The target was galactose oxidase from Actinomycetes, or possibly a single domain of it. The site combined a stretch of β-sheet with a neighbouring proline-rich loop, and the binder was a 118-residue nanobody.

Target sequence: MTYHGEVVIIGGATGNTDDASNKVFVLRGGGWVELPTLRHARWAAAAAVVGDELVVVGGQNANQLVPQTEVFDGSSWKDAANMPTPREHLAAVSDGSYVYTIGGRFLSADRASAAFERFDPKSGAWIKLLSMPTSDESFGAAFLDGRIVVVGGEEPTQVLGVAEMYDIADGKWSTLPPMPTPRHGQVVATVGNTVYCIDGANRTSRQGAIATIEALDFS

Starting nanobody: EVQLVESGGGLVQAGGSLRLSCAASGSTSDNRIMRWYRQAPGKQRELVASISYEGIKWYVDSVKGRFTISRDNAENTLYLQMNSLKPEDTAVYYCWDGDLKNYDDEYWGQGTQVTVSS

Predicted starting complex, target first:
């Protein structure tokens, strides 16, 4: 992800173990520079930027969900209110004012969540929003023009092509045309009115890596 | 029942343009998705682009930036503007119409040939 125009890596797994890292790195001048560490090590967490703050939510460590929300002000991390529904392999996006946390799972591929919860970094409060139509994890998510778009993801036996959209002003989910190539673990980026879905895998778990790009256009 | 009739195919030199049309007749609703598929000789049919009733579009990598899908809901017509055509775009192009929630409720056109010469 990016923070103040720089690429940042937050936490992660330490190899193929359950143990998580608390390290935070920023890419500067062609090298990785270490930022202050997370207070709570986590992998499969989500992050979003609101104003000058970097918000980190969810994830897991040592086969346990990490419920703590952490906020980075540019100098240090501090705890905020715990997530109402702790999750890992979730997504997070910002609308510029709030952080929206979307889907994920409860420590198992067969326990996907439809939870949709919003964090207000000014008040430190969470609220529960209207659940996703489809429980999903390892999907891509993006914010575009007052809308939150969710694409792809994974179930225990299949990869999803589902595309769904939440209209923030209406408070409603709607179904979009499905992805041409179902995938999970993709990178999602928004440029103008287009959401790009990049790479990922077309088989469950870490199998079937693909190097294709598909574009969802809202023009 | 929905009937789909494609037109606008033909022979064109590499770098050229074509505009495909698909006229749909019969009962349609705002739950309908429309798509263009293509099938090259000896290959499986592949999705090229899709569009919702509201105009939200998907494109596959090989055509993004060159092809534009559009629809006219009042005329019940689907379009594919194909620019910067390559020999690899040579195929029979098929119009498709289907329901977001009922996969048995889909219709195919007969196809239109597009041939791109080098």
């Amino acid at each position: 992800m990016t923070y103040h125009g720089e690429v940042v890596i937050i936490g992660g797994a330490t190899g193929n173990t359950d143990d998580a890292s608390n390290k935070v790195f920023v890419l500067r001048g062609g090298g990785w520079v270490e930022l202050p560490t997370l207070r709570h090590a986590r992998w499969a967490a989500a992050a979003a930027v609101v104003g000058d703050e970097l918000v980190v939510v969810g994830g897991q460590n040592a086969n346990q969900l990490v419920p703590q929300t952490e906020v980075f002000d540019g100098s240090s991390w501090k705890d905020a209110a715990n997530m109402p529904t702790p999750r890992e392999h979730l997504a997070a996006v910002s609308d510029g004012s709030y952080v929206y946390t979307i889907g994920g799972r409860f420590l198992s591929a067969d326990r996907a969540s439809a939870a949709f919860e919003r964090f207000d970094p000014k008040s430190g409060a969470w609220i529960k929003l209207l659940s996703m139509p489809t429980s999903d994890e390892s999907f891509g998510a993006a914010f575009l023009d007052g809308r939150i778009v969710v694409v792809g993801g994974e179930e225990p036996t299949q990869v999803l092509g589902v595309a769904e959209m939440y209209d923030i002003a209406d408070g409603k989910w709607s179904t979009l045309p499905p992805m041409p190539t179902p995938r999970h673990g993709q990178v999602v980026a928004t440029v103008g009115n287009t959401v790009y879905c990049i790479d990922g895998a077309n088989r469950t778990s870490r199998q079937g890596a693909i190097a294709t790009i598909e574009a969802l256009d809202f023009s | 029942e929905v009937q789909l009739v494609e037109s606008g195919g033909g022979l064109v030199q590499a770098g050229g343009s074509l505009r495909l049309s698909c006229a749909a007749s019969g009962s349609t609703s705002d739950n309908r998705i429309m798509r263009w598929y293509r099938q090259a000789p000896g290959k499986q049919r592949e999705l090229v682009a899709s569009i919702s009733y509201e105009g939200i579009k998907w494109y596959v990598d090989s055509v993004k930036g060159r092809f534009t899908i559009s629809r006219d809901n009042a005329e019940n017509t689907l379009y594919l503007q194909m620019n910067s055509l390559k020999p690899e775009d040579t195929a029979v192009y098929y119009c498709w119409d289907g329901d977001l929630k009922n996969y048995d409720d889909e219709y195919w056109g007969q196809g239109t040939q597009v041939t791109v010469s080098s």

Numbering ran sequentially along each chain, with no antibody scheme. Structures and outcomes alike were computed, and none was confirmed by experiment.

At the start, binder K57, Y59 and D61 paired backbone to backbone with target D217, A215 and I213. Binder W58 lay between that strand and the loop carrying target P177, P178 and P180. Each candidate was built on the incumbent, the best design up to that point.

## Candidate 1: position 52

The substitution was S to R at position 52 in CDR2, where the serine rested against target P177. The change was predicted to reduce affinity greatly, and the starting design stayed. No reliable pose emerged, though the much longer arginine may have been hard to accommodate in these surroundings.

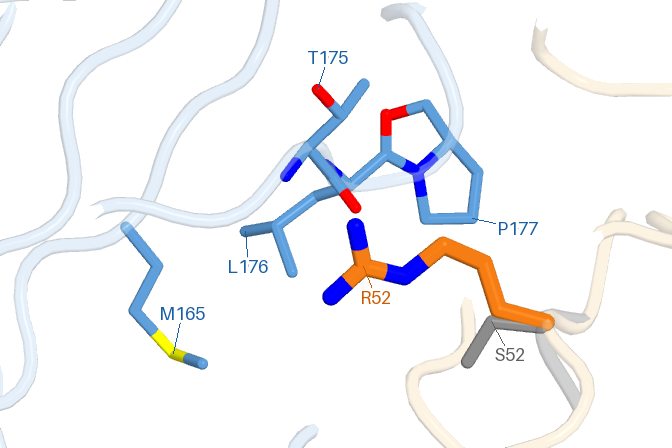
S to R at position 52, overlaid on the earlier pose, with the old side chain gray, the new one orange and target M165, T175, L176 and P177 blue. Here and below, any dashes link polar atoms that lie close in one sampled model; the description keeps to bonds found in a majority of the models.

## Candidate 2: positions 33, 35 and 59

This candidate combined I to E at position 33 and R to L at position 35 in CDR1 with Y to G at position 59 in CDR2. Binder I33 had packed against target P177, R35 had grazed target P178, and Y59 had paired with target A215. The set likely lost to the incumbent on binding by a wide margin and was dropped. The binder could not be placed with confidence. Glycine may have loosened the paired strand, but no substitution was isolated.

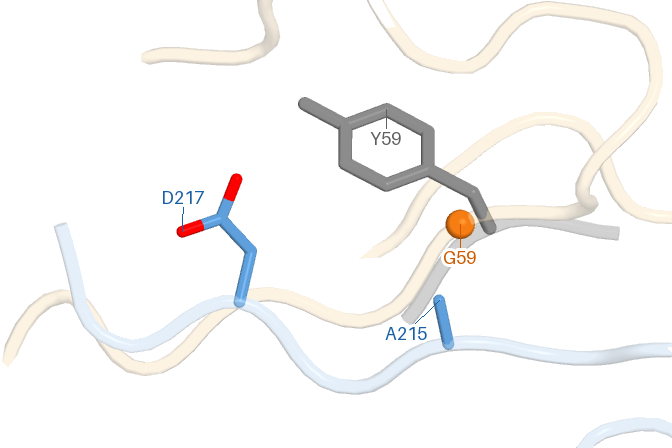
Y to G at position 59, with target A215 and D217.

## Candidate 3: position 52

Next came S to T at position 52, again replacing the serine beside target P177. In predicted binding it fell far short of the incumbent and was discarded. There was no trustworthy pose to inspect; threonine's branch close to the backbone may have crowded the proline or disturbed CDR2.

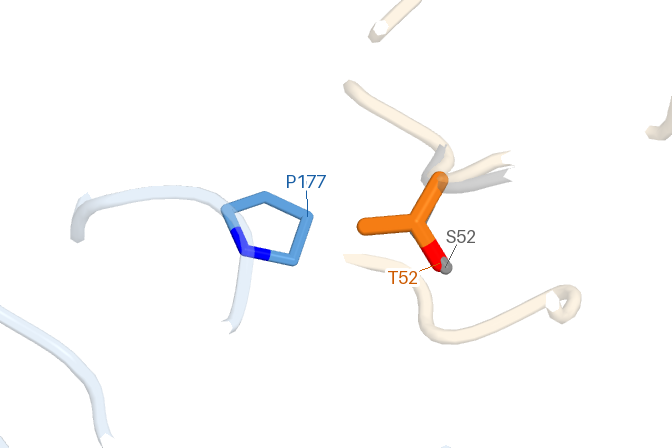
S to T at position 52, overlaid on the earlier pose beside target P177.

## Candidate 4: positions 52, 56 and 101

S to R at position 52 was joined by I to P at position 56 in CDR2 and K to D at position 101 in CDR3. The serine had touched target P177, the isoleucine had covered target L176, L216 and F218, and the lysine had no lasting contact. Introducing all three was predicted to raise binding, and this became the incumbent.

Binder R52 and P56 kept their predecessors' partners, while D101 stayed free. Binder R35 gained target P180 as binder V60 lost it, binder K64 shifted its packing from target Y196 to T194 and D217, and binder K57 lost a hydrogen bond to target S219. Since arginine alone had fared badly, its companions evidently mattered. Proline may have stiffened CDR2 in a shape that suited it, though a contribution from D101 could not be excluded.

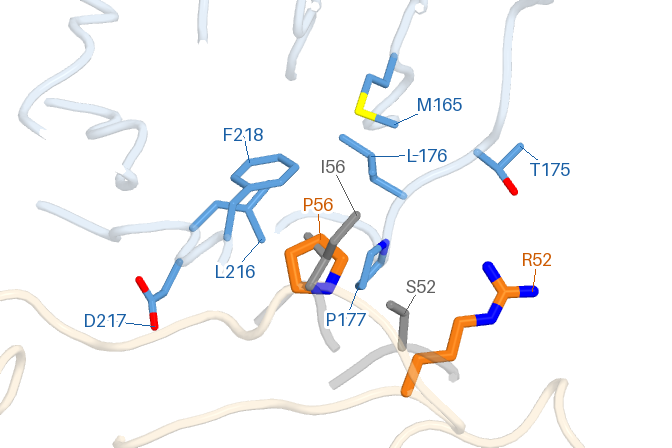
I to P at position 56 and S to R at position 52, with target residues including T175, L176, P177, L216 and F218.

## Candidate 5: position 56

P to V at position 56 replaced the ring lying on target L176, L216 and F218. The modelled association was much weaker than the incumbent's, so proline stayed. No dependable pose was found. Valine is also nonpolar, which suggested that proline's backbone constraint mattered, at least alongside binder R52.

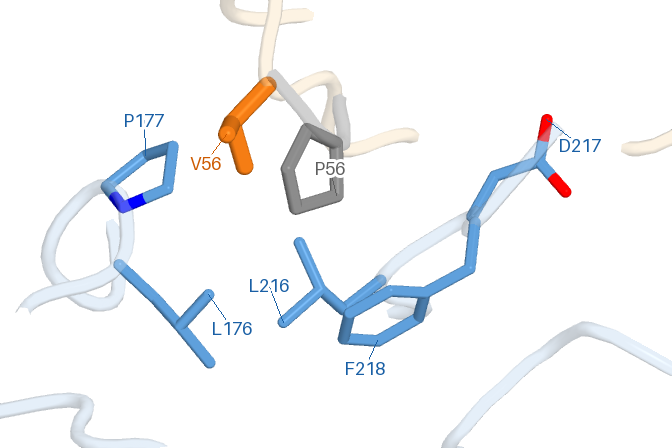
P to V at position 56, overlaid on the earlier pose with target L176, P177, L216, D217 and F218.

## Candidate 6: position 103

Y to S at position 103 altered a CDR3 residue with no persistent target contact. The change was predicted to enhance affinity and was carried forward. Serine made no steady contact either, so the contacts did not explain the gain.

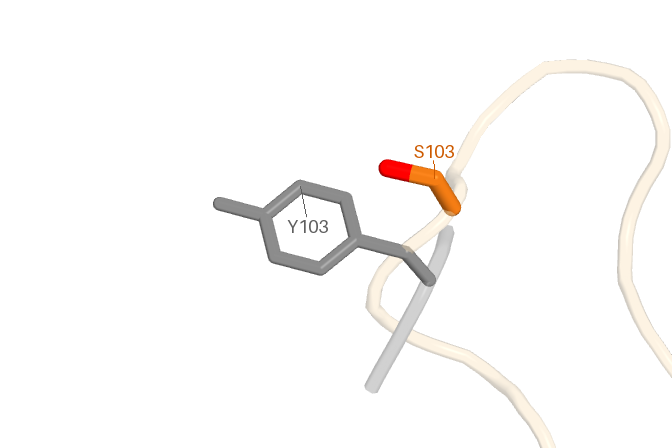
Y to S at position 103, with no target residue near enough to draw.

## Candidate 7: positions 35, 50 and 59

The substitutions were R to K at position 35, S to T at position 50 in CDR2, and Y to F at position 59. The arginine had leaned on target P180, the serine had brushed it, and the tyrosine had paired with target A215 and packed against D217. The candidate likely lost on binding, and the incumbent stood.

Binder F59 preserved both contacts, T50 skimmed target P177, and K35 held nothing steadily. Binder L47 lost target E214, and target P177 exchanged binder P56 for I33. Losing the arginine's contact was a plausible cause, though not tested separately here.

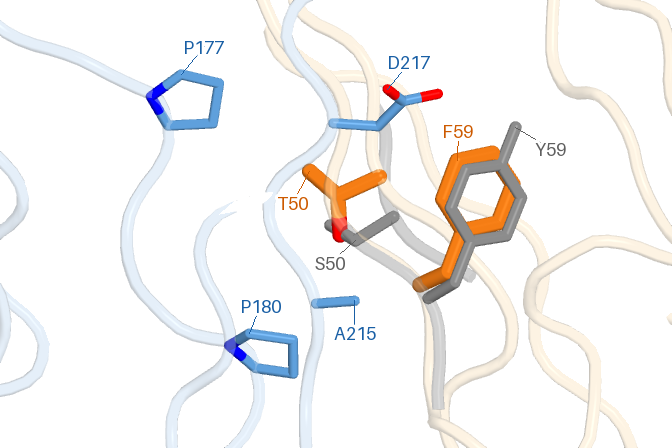
Y to F at position 59 and S to T at position 50, with target P177, P180, A215 and D217.

## Candidate 8: position 58

W to F at position 58 changed the CDR2 residue nestled among target V151, P177 through P180, C197 and E214 through L216. It had also hydrogen-bonded to the backbone of target P177 and P178. The variant heavily underperformed the incumbent in predicted binding and was set aside. It yielded no convincing pose. Phenylalanine is smaller and lacks the indole NH, so it probably sacrificed both packing and hydrogen bonding.

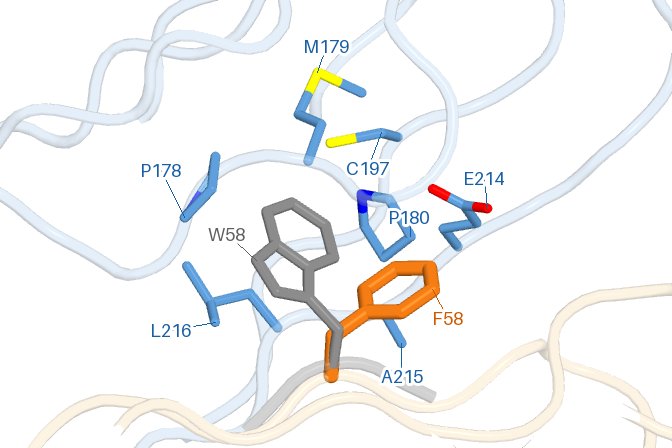
W to F at position 58, overlaid on the earlier pose with target P178 through P180, C197 and E214 through L216.

## Candidate 9: positions 56, 57 and 58

This candidate carried P to F at position 56, K to H at position 57 and W to M at position 58, all in CDR2. The proline had covered target L176, P177, L216 and F218, the lysine had paired with target D217, and the tryptophan had bridged loop and strand. Introducing them was expected to lower binding sharply, and none was kept. The pose was uncertain. Removing the tryptophan or the proline could have sufficed, judging from the single substitutions.

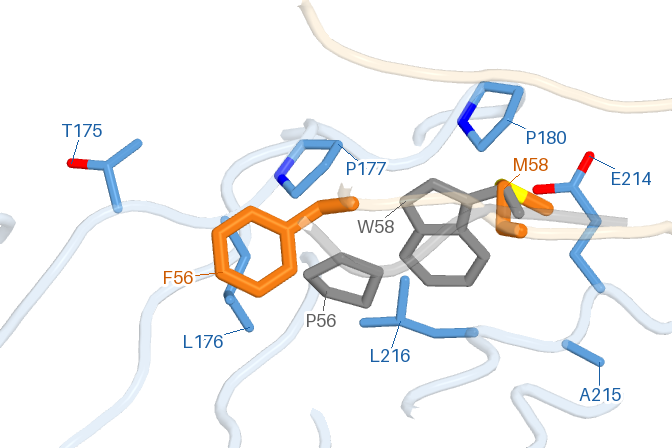
W to M at position 58 and P to F at position 56, overlaid on the earlier pose with target residues including L176, P177, P180 and L216.

## Candidate 10: positions 33, 35 and 57

I to P at position 33 came with R to Y at position 35 and K to Y at position 57. The old residues had contacted target P178, P180 and the D217 backbone, respectively. Computed binding was far weaker than in the incumbent, which remained.

Binder P33 and Y57 retained those contacts, but Y35 only grazed target P178. Binder R52 gained a hydrogen bond to the target L176 backbone, while binder L47 and L100 lost target E214 and P178, respectively. The missing arginine was again a suspect, as was strain from proline in CDR1.

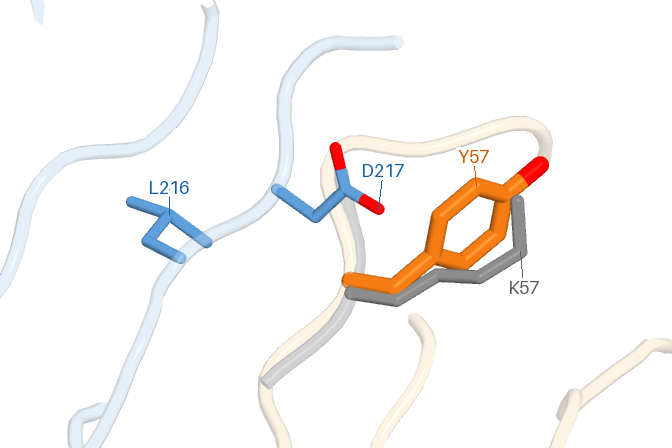
K to Y at position 57, with target L216 and D217.

## Candidate 11: position 100

L to Q at position 100 replaced a CDR3 leucine that by then lay against target P178. The change was predicted to enhance affinity, and the variant became the incumbent. Glutamine kept that packing, and binder R52 gained hydrogen bonds to the target T175 side chain and the backbones of T175 and L176. The benefit may therefore have been indirect, with a polar neighbour helping the arginine settle against the loop.

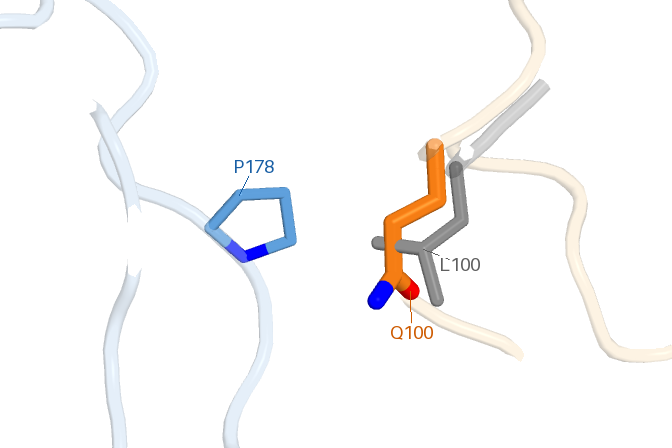
L to Q at position 100, with target P178.

## Candidate 12: positions 35, 50 and 56

The set comprised R to T at position 35, S to M at position 50 and P to Y at position 56. The arginine and, faintly, the serine had touched target P180, while the proline had covered target L176, P177, L216 and F218. It likely lost badly to the incumbent on binding and was dropped. No credible pose resulted. Two bulkier side chains may have crowded the interface, but their effects could not be separated from the arginine's removal.

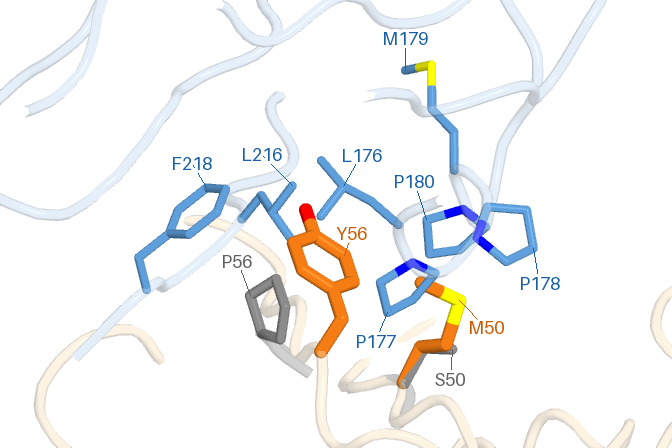
P to Y at position 56 and S to M at position 50, overlaid on the earlier pose with target L176 through P180, L216 and F218.

## Candidate 13: positions 52, 57 and 58

R to T at position 52 accompanied K to R at position 57 and W to D at position 58. The old residues had engaged target T175 through P177, the D217 backbone, and the pocket between loop and strand, respectively. In predicted binding the set stood far below the incumbent and was not adopted.

The binder took a different pose: D58 formed a salt bridge with target R118 and packed against target I127, binder R57 brushed that isoleucine, and binder T52 had no stable partner. A charged aspartate probably could not fill the largely nonpolar pocket, though the other substitutions may have contributed.

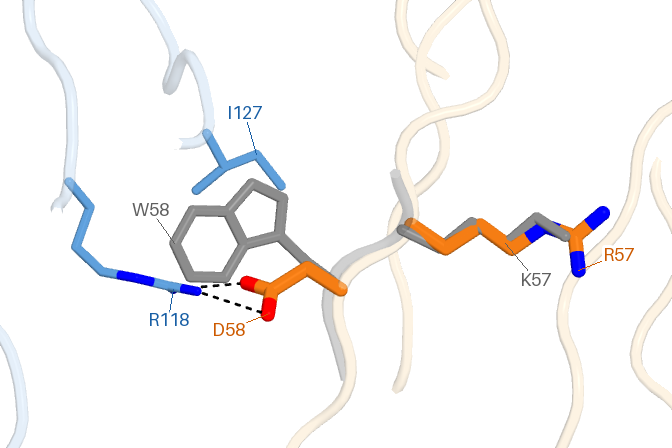
W to D at position 58 and K to R at position 57, with the old binder overlaid on the new pose beside target R118 and I127.

## Candidate 14: position 35

R to E at position 35 reversed the charge of the residue resting on target P180. Introducing it was predicted to lower binding greatly, so arginine stayed. Glutamate found no steady partner, binder L47 lost target E214, and binder R52 lost its bond to the target T175 side chain. Lysine had also lost the proline contact, suggesting that arginine's reach and flat guanidinium group mattered beyond charge alone.

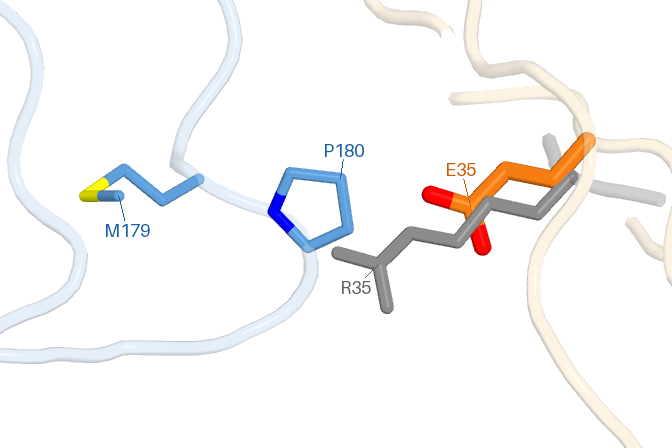
R to E at position 35, with target M179 and P180.

## Candidate 15: position 50

S to N at position 50 enlarged a residue that only just reached target P180. The modelled interaction was much weaker than the incumbent's, and serine was retained. Asparagine hydrogen-bonded to the target P178 backbone, but binder R35 lost target P180, binder L47 lost target E214, and binder R52 lost its bond to the target L176 backbone. The larger side chain seemingly gained its bond by displacing its neighbours.

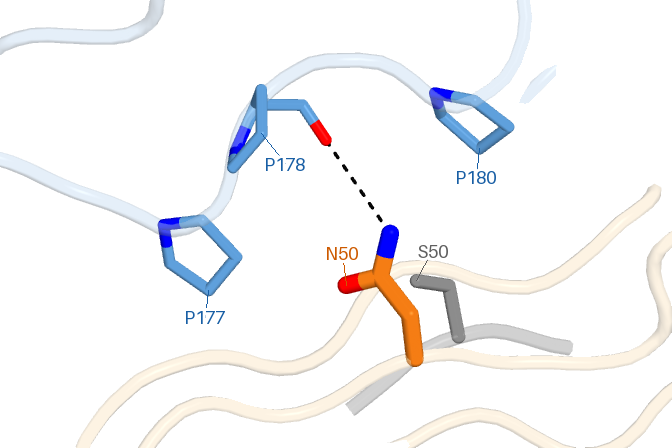
S to N at position 50, with target P177, P178 and P180.

## The resulting design

Candidate 11 was the best overall, with predicted binding far better than the start. It carried S to R at position 52, I to P at position 56, L to Q at position 100, K to D at position 101 and Y to S at position 103.

Final sequence: EVQLVESGGGLVQAGGSLRLSCAASGSTSDNRIMRWYRQAPGKQRELVASIRYEGPKWYVDSVKGRFTISRDNAENTLYLQMNSLKPEDTAVYYCWDGDQDNSDDEYWGQGTQVTVSS

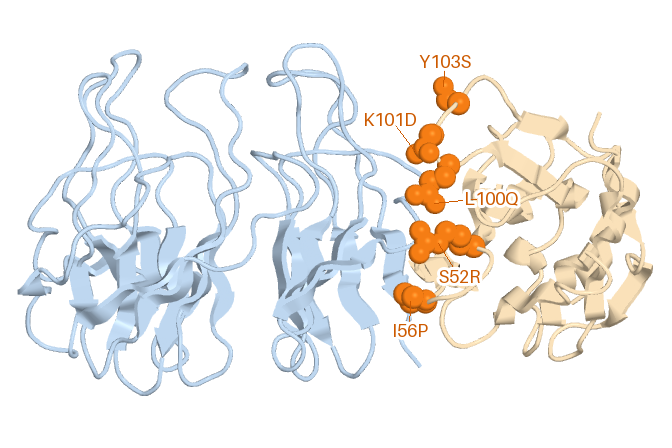
The whole final complex, with the target pale blue, the binder pale orange and side chains differing from the start as orange spheres.

## What the predictions favored

The predictions favored an interface centred on binder W58, whose large ring and hydrogen-bond donor suited the pocket beside the target's prolines. Binder positions 57, 59 and 61 supplied backbone pairing, with their side-chain preferences unresolved. Around this core, the favored binder had a rigid P56 over target L176, L216 and F218, a long R35 on target P180, and a small serine at position 50. Binder R52 was tolerated only in designs that also had P56 and D101, and it bonded to both target T175 and L176 once polar Q100 was present.

The predictions disfavored replacing binder W58, R35 or the established P56, and enlarging position 50. A new hydrogen bond or salt bridge did not compensate when the surrounding contacts were lost.